Antibody substitutions against a HicB-like antitoxin

The antibody covers a patch of strands and adjoining loops, where valines and a proline lie beside acidic side chains. This surface belongs to a bacterial protein containing a HicB-like antitoxin domain.

Target sequence: MFYTIKAMIYQGEESGFVAECVELPVVTQGATLDDVIRNLREALALHLEGEDLQALGFVARPPISVNFEMEPIYA

Starting antibody Fv: VH: QVQLVQSGAEVKKPGASVKVSCKAFGYDSHDYFMHWVRQAPGQGLEWVGMIFFAYGITNYAQKFQGRVTMTRDTSISTAYMELSRLRSDDTAVYYCARQESGPPGFEIWGQGTMVTVSS VL: DIQMTQSPSSVSASVGDRVTIACRASESVDDVVNWYQQRPGKAPQLLIYAASNLASGVPSRFSGSGSGTDFTLTINSLQPEDFATYYCQQQLSRYKTFGGGTKLEIK

A model of the two together, with the target as the first chain:
């Protein structure tokens, strides 16, 4: 049983950020972290309107768990 | 049932590029990930990268960053993987594999394309 | 990248045997580990997704377990068609990585 919808955010190849889901075929992008998080929430809401989450093995109202990896500044 | 049919085998010299195609039959939706996985002779599976077919957003394994380009043409339901600056250790079978809506895992695989790089 | 280490690299067994294949991740991958079967000369096929869920059409003699870093694939009552190489794969991180494979040979 999946207790969260898992996603990861990483820097885009040219600029901005990409958000990618693990269990669901949802991906989006945004110019800033705030943009990509908003776009992810919207894209998931749209995807899930046509889906039965419990039939897919999720709990009824799973939160989104986001992992974000970024490079620190190196000297 | 969706089927993935890949382009034919390629023989290339070091320094060249190769472009492999993967055409989907029997499916209209573009909301899926197409992954590319390679297998050198006698070796295991290696993930090369992926493209979200609907929007063309890509994610490449670090080893291939800067040498691989994944694209698609939605009008003919075809994904492409191009690998540049080929070297002999790029010799492998290259598979396309589709991650459908629902659970994780790559459920649908192409037949594979042998790419041989030799001088 | 998260490394996936499979053991053993090969195993010989008889029809009817129970076989267990292990896979260890270099860091936690929660339960997002998939298992694939690859018969000689064929493309891989999905067996197990998210550690323990059978893919469509997969016989119930196959089972998976584990979470975190340690995962197993078990084949109960080995059949002749199970002669193949088996791969684990993590799909939690940005870079989806496979284990090195386990070749199952039928005696």
């Amino acid at each position: 049983m999946f207790y969260t919808i898992k996603a990861m955010i990483y820097q885009g190849e040219e600029s901005g950020f990409v958000a990618e889901c693990v269990e669901l075929p949802v991906v989006t992008q945004g110019a800033t972290l705030d943009d990509v998080i908003r776009n992810l929430r919207e894209a998931l809401a749209l995807h899930l309107e046509g889906e039965d989450l419990q039939a897919l093995g999720f709990v009824a109202r799973p939160p989104i768990s986001v992992n974000f990896e970024m490079e620190p500044i190196y000297a | 049932q969706v089927q993935l049919v890949q382009s034919g085998a390629e023989v290339k010299k070091p320094g060249a590029s190769v472009k492999v195609s993967c055409k989907a039959f029997g499916y209209d939706s573009h909301d899926y990930f197409m992954h590319w996985v390679r297998q050198a002779p006698g070796q295991g599976l290696e993930w090369v990268g992926m493209i979200f077919f609907a929007y063309g957003i890509t994610n490449y394994a670090q080893k291939f960053q800067g040498r691989v380009t994944m694209t698609r043409d939605t009008s003919i339901s075809t994904a492409y993987m191009e690998l540049s600056r080929l070297r002999s250790d790029d010799t492998a079978v290259y598979y396309c594999a589709r991650q459908e809506s629902g659970p994780p895992g790559f459920e649908i695989w192409g037949q594979g394309t042998m790419v041989t790089v030799s001088s | 990248d998260i490394q996936m280490t499979q053991s053993p690299s090969s195993v010989s067994a008889s029809v009817g045997d129970r076989v267990t294949i292990a896979c260890r991740a270099s860091e936690s991958v929660d339960d997002v580990v998939n298992w694939y079967q690859q018969r000689p000369g064929k493309a891989p096929q999905l067996l197990i997704y998210a550690a323990s869920n059978l893919a469509s059409g997969v016989p119930s003699r196959f089972s998976g377990s584990g979470s975190g870093t340690d995962f197993t694939l078990t084949i109960n009552s080995l059949q002749p068609e199970d002669f193949a190489t088996y791969y684990c794969q993590q799909q939690l991180s940005r870079y989806k990585t496979f284990g090195g494979g386990t070749k199952l040979e039928i005696k």

Nothing here is measured in a lab: the structures and the outcomes are all computed predictions. Numbering is sequential along each chain, and antibody residues are marked heavy or light.

At the start, heavy Phe33, Phe52 and Ile57 gather around target Val27, while heavy Asn59 and light Lys96 make polar contacts with target Glu20. Each candidate is built on the running best, initially this starting design, and compared with it.

1. Light Asp31 to Ser changes a CDR-L1 residue that only grazes target Phe2 and Lys6. Should this candidate be a priority to make? There is no particular reason, as predicted binding is about the same. Serine has no steady target contact, and the acidic group seems to contribute little.

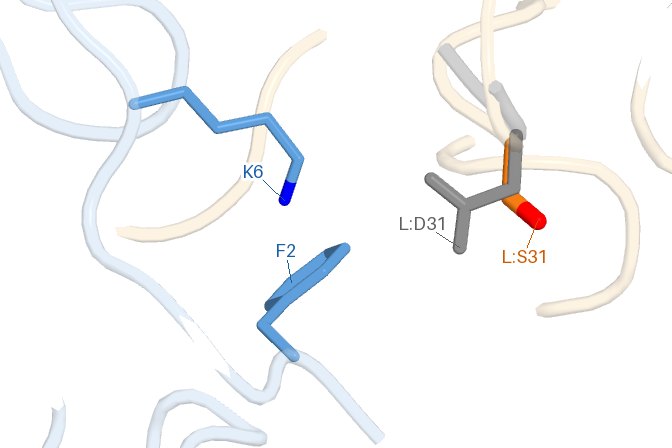
Light Asp31 to Ser is shown with the old side chain in gray, the new one in orange, and target Phe2 and Lys6 in blue. Each close-up shows one of several predicted models, with close polar atoms joined by dashes; only those that persist from model to model count as bonds in the text.

2. Light Asp31 to Met puts a longer, nonpolar side chain at the same spot beside target Phe2 and Lys6. Is the prediction better, worse or a tie? A tie. Methionine also finds no lasting contact, which suggests a tolerant position at the rim of the interface.

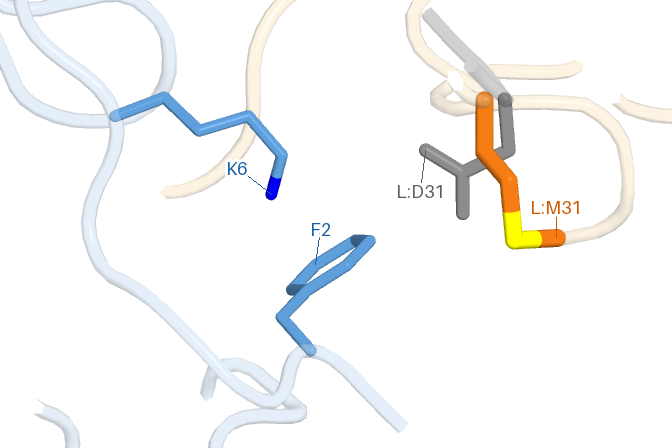
Light Asp31 to Met is shown near target Phe2 and Lys6.

3. Heavy Asp31 to Phe comes with light Arg94 to Trp. The aspartate brushes target Pro25, and the arginine rests on target Tyr10. Would this candidate lose grip? Yes, its grip is predicted to loosen. It cannot be placed on the target with confidence, so its contacts are unknown. Either bulky ring might be hard to accommodate.

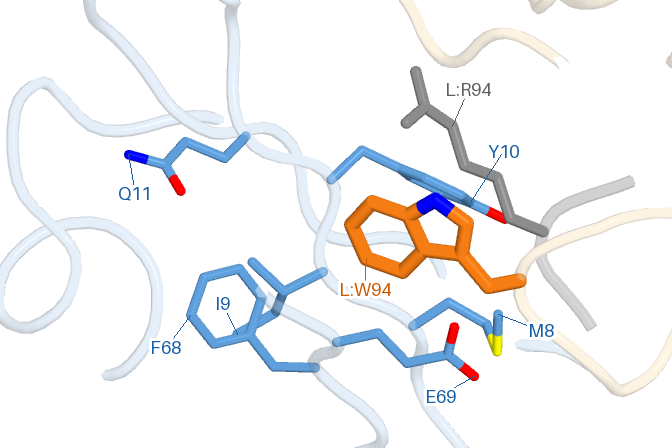
Light Arg94 to Trp is shown with target residues including Met8, Tyr10 and Gln11.

4. Heavy Gly102 to Arg is paired with light Val32 to Arg. The glycine skims target Glu23, Leu24, Pro25 and Leu56, while the valine sits against target Lys6 and Val22. Is this predicted to improve on the running best? No, it is a step backward, and no reliable binding arrangement emerges. An arginine near target Lys6 could be repelled, though neither substitution is tested alone.

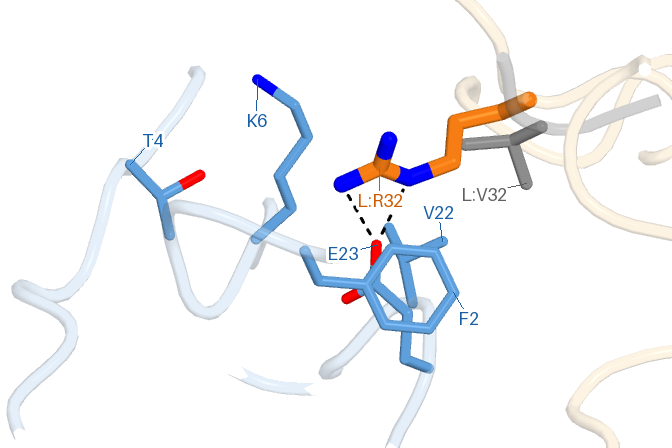
Light Val32 to Arg is shown with target residues including Lys6, Val22 and Glu23.

5. Heavy Met50 to Arg and heavy Pro104 to His replace residues lying against target Glu20 and Glu23, respectively. Does this pair deserve priority? No, predicted binding falls, and the antibody's placement becomes uncertain. Arginine near a glutamate looks attractive, but it may crowd the existing partners of target Glu20. Losing the proline may also loosen CDR-H3.

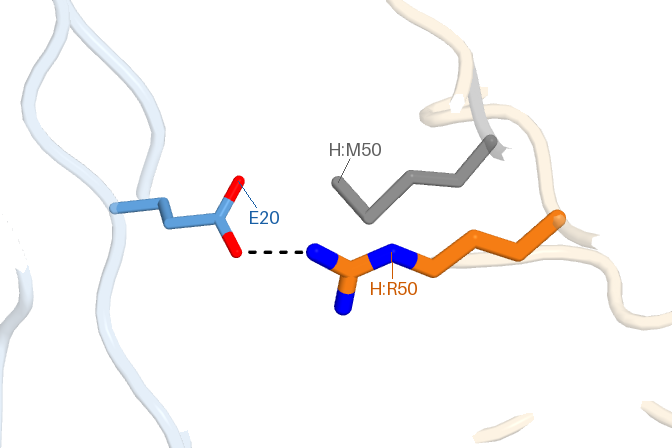
Heavy Met50 to Arg is shown beside target Glu20.

6. Heavy Asn59 to Lys alters a CDR-H2 residue that touches target Tyr10 and hydrogen-bonds to target Glu20. Which tag fits: better, worse or tie? Worse, by prediction, with no dependable model of the complex. Although lysine offers a complementary charge, it may be too long to reproduce the short amide's hydrogen bond.

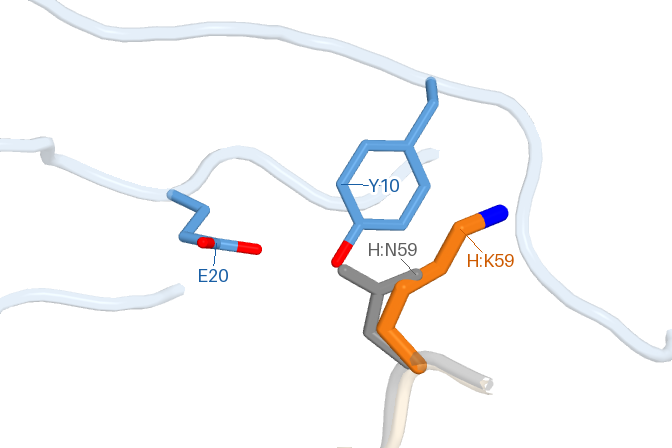
Heavy Asn59 to Lys is shown near target Tyr10 and Glu20, with the variant laid onto the earlier design's pose.

7. Heavy Phe33 to Tyr adds a hydroxyl to a CDR-H1 ring that lies against target Glu20, Pro25 and Val27. Would the antibody's hold weaken? No, it is predicted to tighten greatly, and this candidate becomes the running best. Tyrosine stays against target Pro25 and Val27 and hydrogen-bonds to the backbone of target Cys21, Leu24 and Val26, although heavy Pro104 loses its contact with target Glu23. The hydroxyl probably anchors the ring by satisfying backbone groups in this target loop.

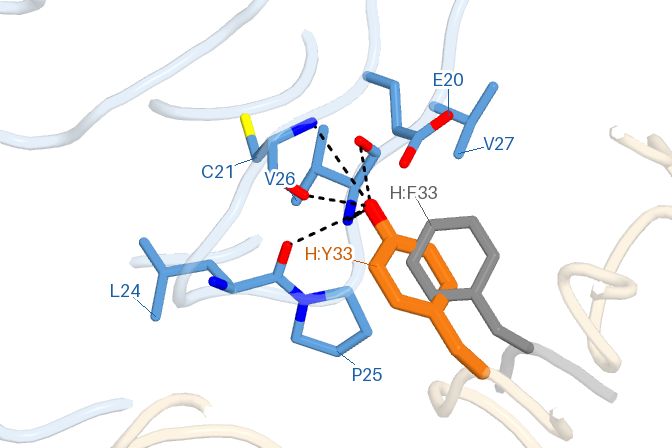
Heavy Phe33 to Tyr is shown with target Glu20, Cys21 and Leu24 through Val27.

8. Heavy Glu100 to Lys and heavy Ser101 to Pro change neighbors in CDR-H3. In the running best, the glutamate grazes target Glu23 and Pro25, while the serine hydrogen-bonds to target His47 and touches target Leu56. Is an improvement expected? No, a step backward. Lysine only brushes target Glu23, and proline rests on target Pro25. Losing the serine's hydrogen bond may matter, but its effect cannot be separated from the charge reversal.

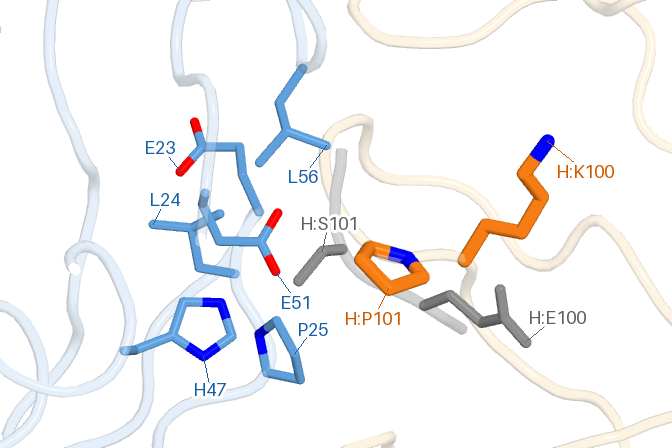
Heavy Ser101 to Pro and heavy Glu100 to Lys are shown with target residues including Glu23, Pro25, His47 and Leu56.

9. Heavy Phe52 to Leu replaces a CDR-H2 ring lying on target Pro25 and Val27, and heavy Glu100 to Asp shortens a side chain that skims target Glu23 and Pro25. Should this candidate be prioritized? Yes, predicted binding rises, and both substitutions carry forward. Leucine keeps the ring's contacts, and aspartate just reaches target Glu23. Elsewhere, heavy Tyr33 gains packing against target Leu24, heavy Ser101 hydrogen-bonds to target Glu51, and heavy Pro103 meets target Phe2. The smaller side chains may let the loops settle more closely, though neither earns the credit alone.

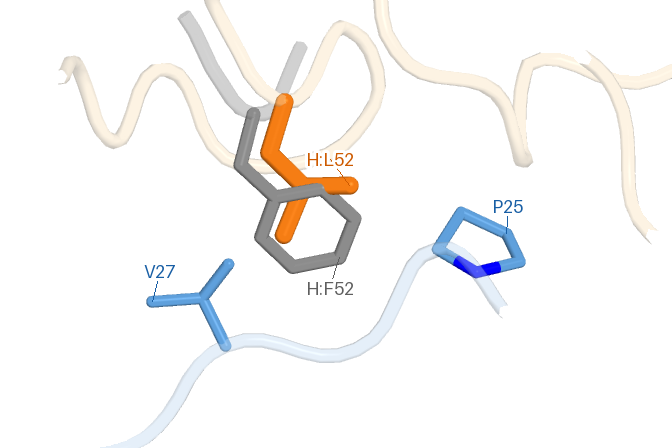
Heavy Phe52 to Leu is shown beside target Pro25 and Val27.

10. Heavy Tyr33 to Pro accompanies heavy Gly102 to Leu. The tyrosine bonds to the backbone of target Cys21, Leu24 and Val26, and the glycine now shares a backbone hydrogen bond with target Glu23. Better, worse or a tie? The prediction is far worse. Proline touches target Pro25 and Val27 without the tyrosine's bonds, and leucine lies against target Glu51 and Leu56. Heavy Met50 and Asn59 both lose contact with target Glu20. The missing tyrosine is a likely cause, although leucine may contribute.

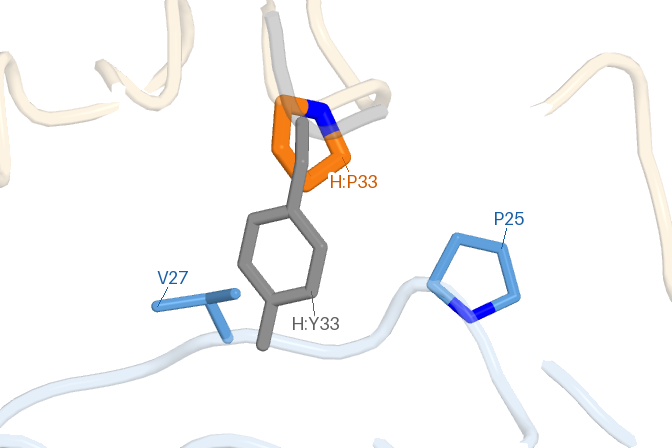
Heavy Tyr33 to Pro is shown near target Pro25 and Val27, with the old binder laid onto the new pose.

11. Heavy Tyr55 to Asn changes a CDR-H2 residue with no steady target contact, and heavy Gly102 to His replaces the glycine bonded to the backbone of target Glu23. Would this candidate lose grip? No, its modelled grip tightens, and both substitutions join the running best. Asparagine hydrogen-bonds to the backbone of target Val27, while histidine leans on target Leu56 and bonds to its backbone. Heavy Tyr33 and Leu52 gain packing against target Val26, and heavy Asp31 meets target His47, though the heavy Ser101 bond to target Glu51 and the heavy Pro103 contact with target Phe2 disappear. Either new backbone bond could explain the gain.

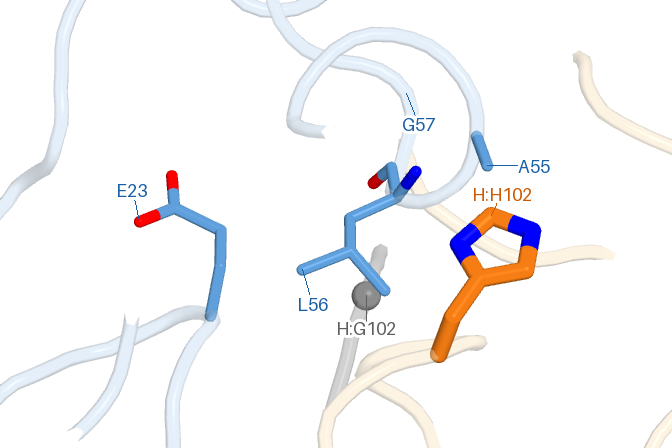
Heavy Gly102 to His is shown with target Glu23, Ala55, Leu56 and Gly57.

12. Heavy Asn59 to Asp and heavy Gln99 to Tyr replace amides that hydrogen-bond to target Glu20 and the backbone of target Val22, respectively. Is this predicted to beat the running best? No, it is a large step backward. Aspartate bonds to target Tyr10 but brings a negative charge close to target Glu20. Tyrosine bonds to the backbone of target Val22 and Glu23, while heavy Ser101 and His102 lose their bonds to target His47 and Leu56. Charge repulsion, a displaced CDR-H3 or both may outweigh the new bonds.

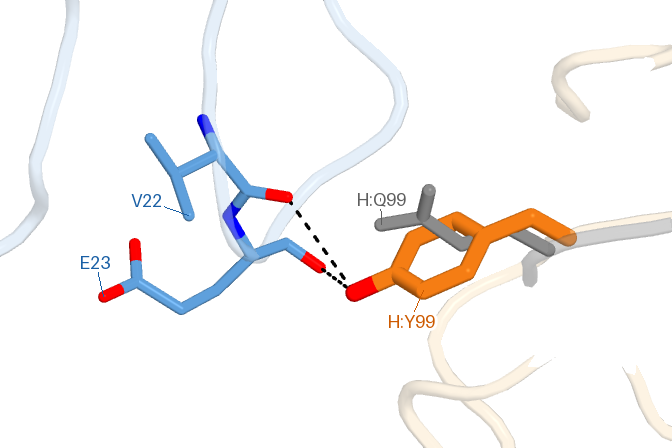
Heavy Gln99 to Tyr is shown beside target Val22 and Glu23.

13. Heavy Tyr32 to Lys changes a CDR-H1 residue in only glancing contact with target Pro25. Is it worth prioritizing? No, predicted binding falls sharply. Lysine makes the same faint contact, so direct contacts do not explain the drop. Heavy Tyr33 loses packing against target Leu24 and Val26, and heavy Ser101 loses its bond to target His47, suggesting that the original ring supports neighboring residues.

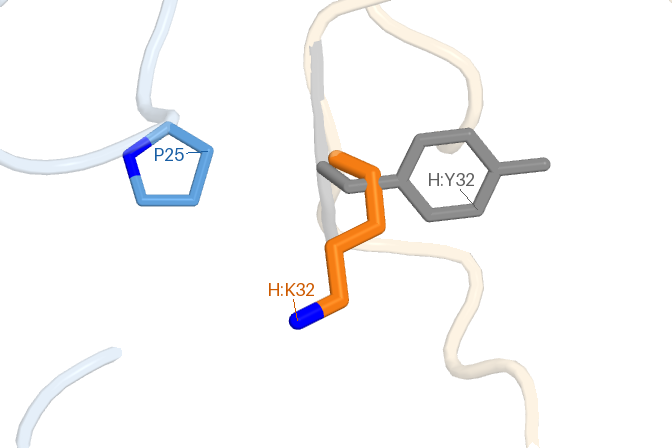
Heavy Tyr32 to Lys is shown near target Pro25.

14. Heavy Ser101 to Tyr comes with light Gln91 to Met. The serine bonds to target His47 and touches target Leu56, while the CDR-L3 glutamine grazes target Val22. Does this rate better, worse or a tie? Worse, as computed. Tyrosine spreads over target Leu24, Pro25 and Leu56 without bonding to His47, and methionine only skims target Met8 and Val22. The added packing may not repay the lost bond, though either substitution could be responsible.

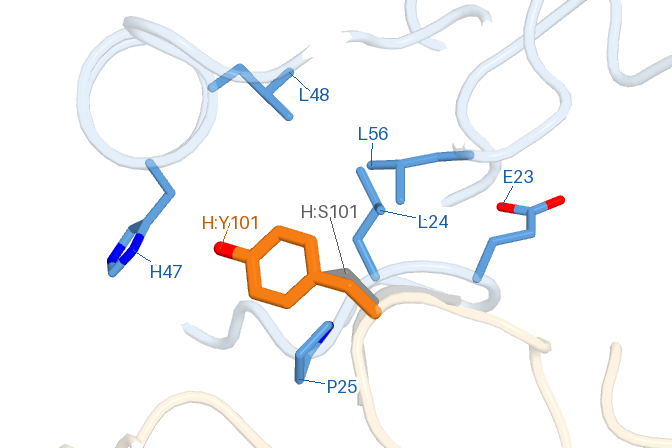
Heavy Ser101 to Tyr is shown with target residues including Leu24, Pro25, His47 and Leu56.

15. Heavy Tyr33 to His exchanges the ring that covers target Leu24 through Val27 and bonds to the backbone of target Cys21, Leu24 and Val26. Would the grip loosen? Yes, it is predicted to loosen greatly. Histidine keeps only the packing against target Pro25 and Val27. Although it can form hydrogen bonds, it is probably too short to reach the groups that tyrosine's hydroxyl engages.

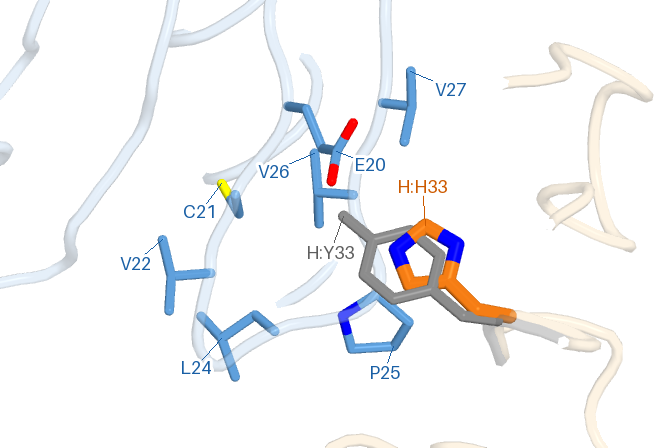
Heavy Tyr33 to His is shown with target residues including Cys21 and Leu24 through Val27.

16. Heavy Asn59 to Val puts a branched, nonpolar side chain in place of the amide bonded to target Glu20. Is this a predicted improvement? No, a step backward. Valine rests on target Tyr10, and heavy Met50 loses contact with target Glu20. Valine's side chain cannot hydrogen-bond, which probably leaves that glutamate less well satisfied.

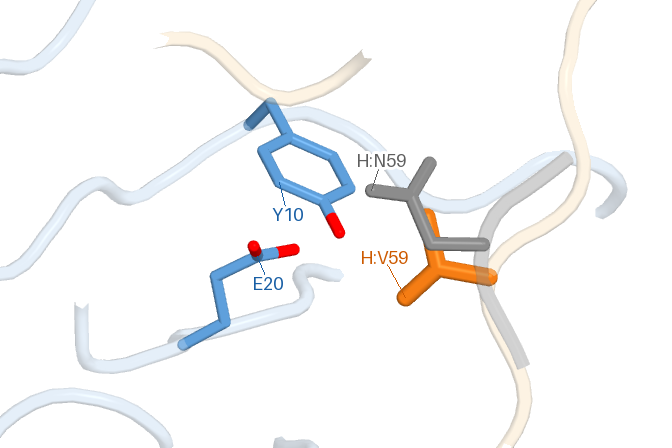
Heavy Asn59 to Val is shown beside target Tyr10 and Glu20.

17. Heavy Leu52 to Tyr places a ring where leucine covers target Pro25, Val26 and Val27. Should it take priority? There is no particular reason: predicted binding is about equal, and leucine stays. Tyrosine keeps those contacts and bonds to the backbone of target Pro25, while heavy Tyr33 loses packing against target Leu24. The gain and loss may offset each other.

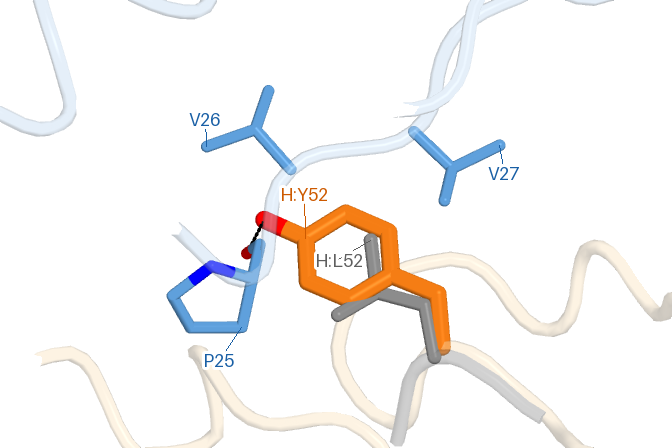
Heavy Leu52 to Tyr is shown with target Pro25, Val26 and Val27.

The best design overall is candidate 11, which is predicted to bind far better than the start. It carries heavy Phe33 to Tyr, Phe52 to Leu, Tyr55 to Asn, Glu100 to Asp and Gly102 to His, with the light chain unchanged.

Final sequence: VH: QVQLVQSGAEVKKPGASVKVSCKAFGYDSHDYYMHWVRQAPGQGLEWVGMILFANGITNYAQKFQGRVTMTRDTSISTAYMELSRLRSDDTAVYYCARQDSHPPGFEIWGQGTMVTVSS VL: DIQMTQSPSSVSASVGDRVTIACRASESVDDVVNWYQQRPGKAPQLLIYAASNLASGVPSRFSGSGSGTDFTLTINSLQPEDFATYYCQQQLSRYKTFGGGTKLEIK

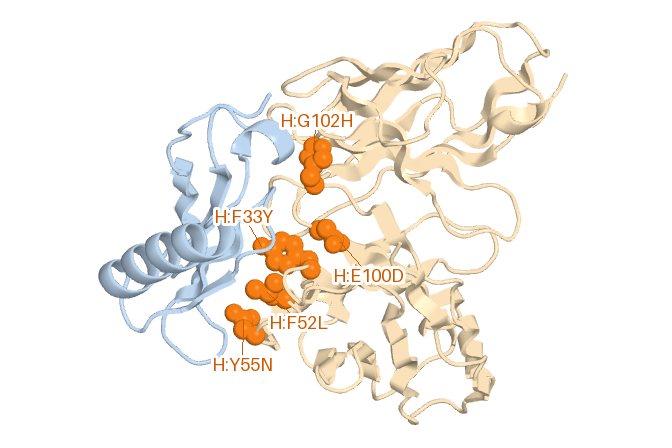
The final complex is shown with the target in pale blue, the binder in pale orange, and side chains that differ from the start as orange spheres.

The predictions favor a binder that covers target Pro25 through Val27 while hydrogen-bonding to the nearby backbone. Tyrosine at heavy 33 does both and has the clearest support, since phenylalanine and histidine fare far worse. Heavy 52 accepts leucine or tyrosine against the same patch. Heavy Asn55 and His102, favored as a pair, add backbone bonds at target Val27 and Leu56.

Around target Glu20, the predictions favor a short, neutral amide at heavy 59 over lysine, aspartate or valine, alongside heavy Met50 and the salt bridge from light Lys96. They also favor keeping the polar heavy Gln99 and Ser101, and the packing from light Val32 and Arg94, although these are changed only in pairs. Light 31 tolerates serine or methionine without benefit. The changes to avoid are those that put negative charge beside target Glu20, trade a well-placed hydrogen bond for bulk, or remove a likely supporting ring such as heavy Tyr32.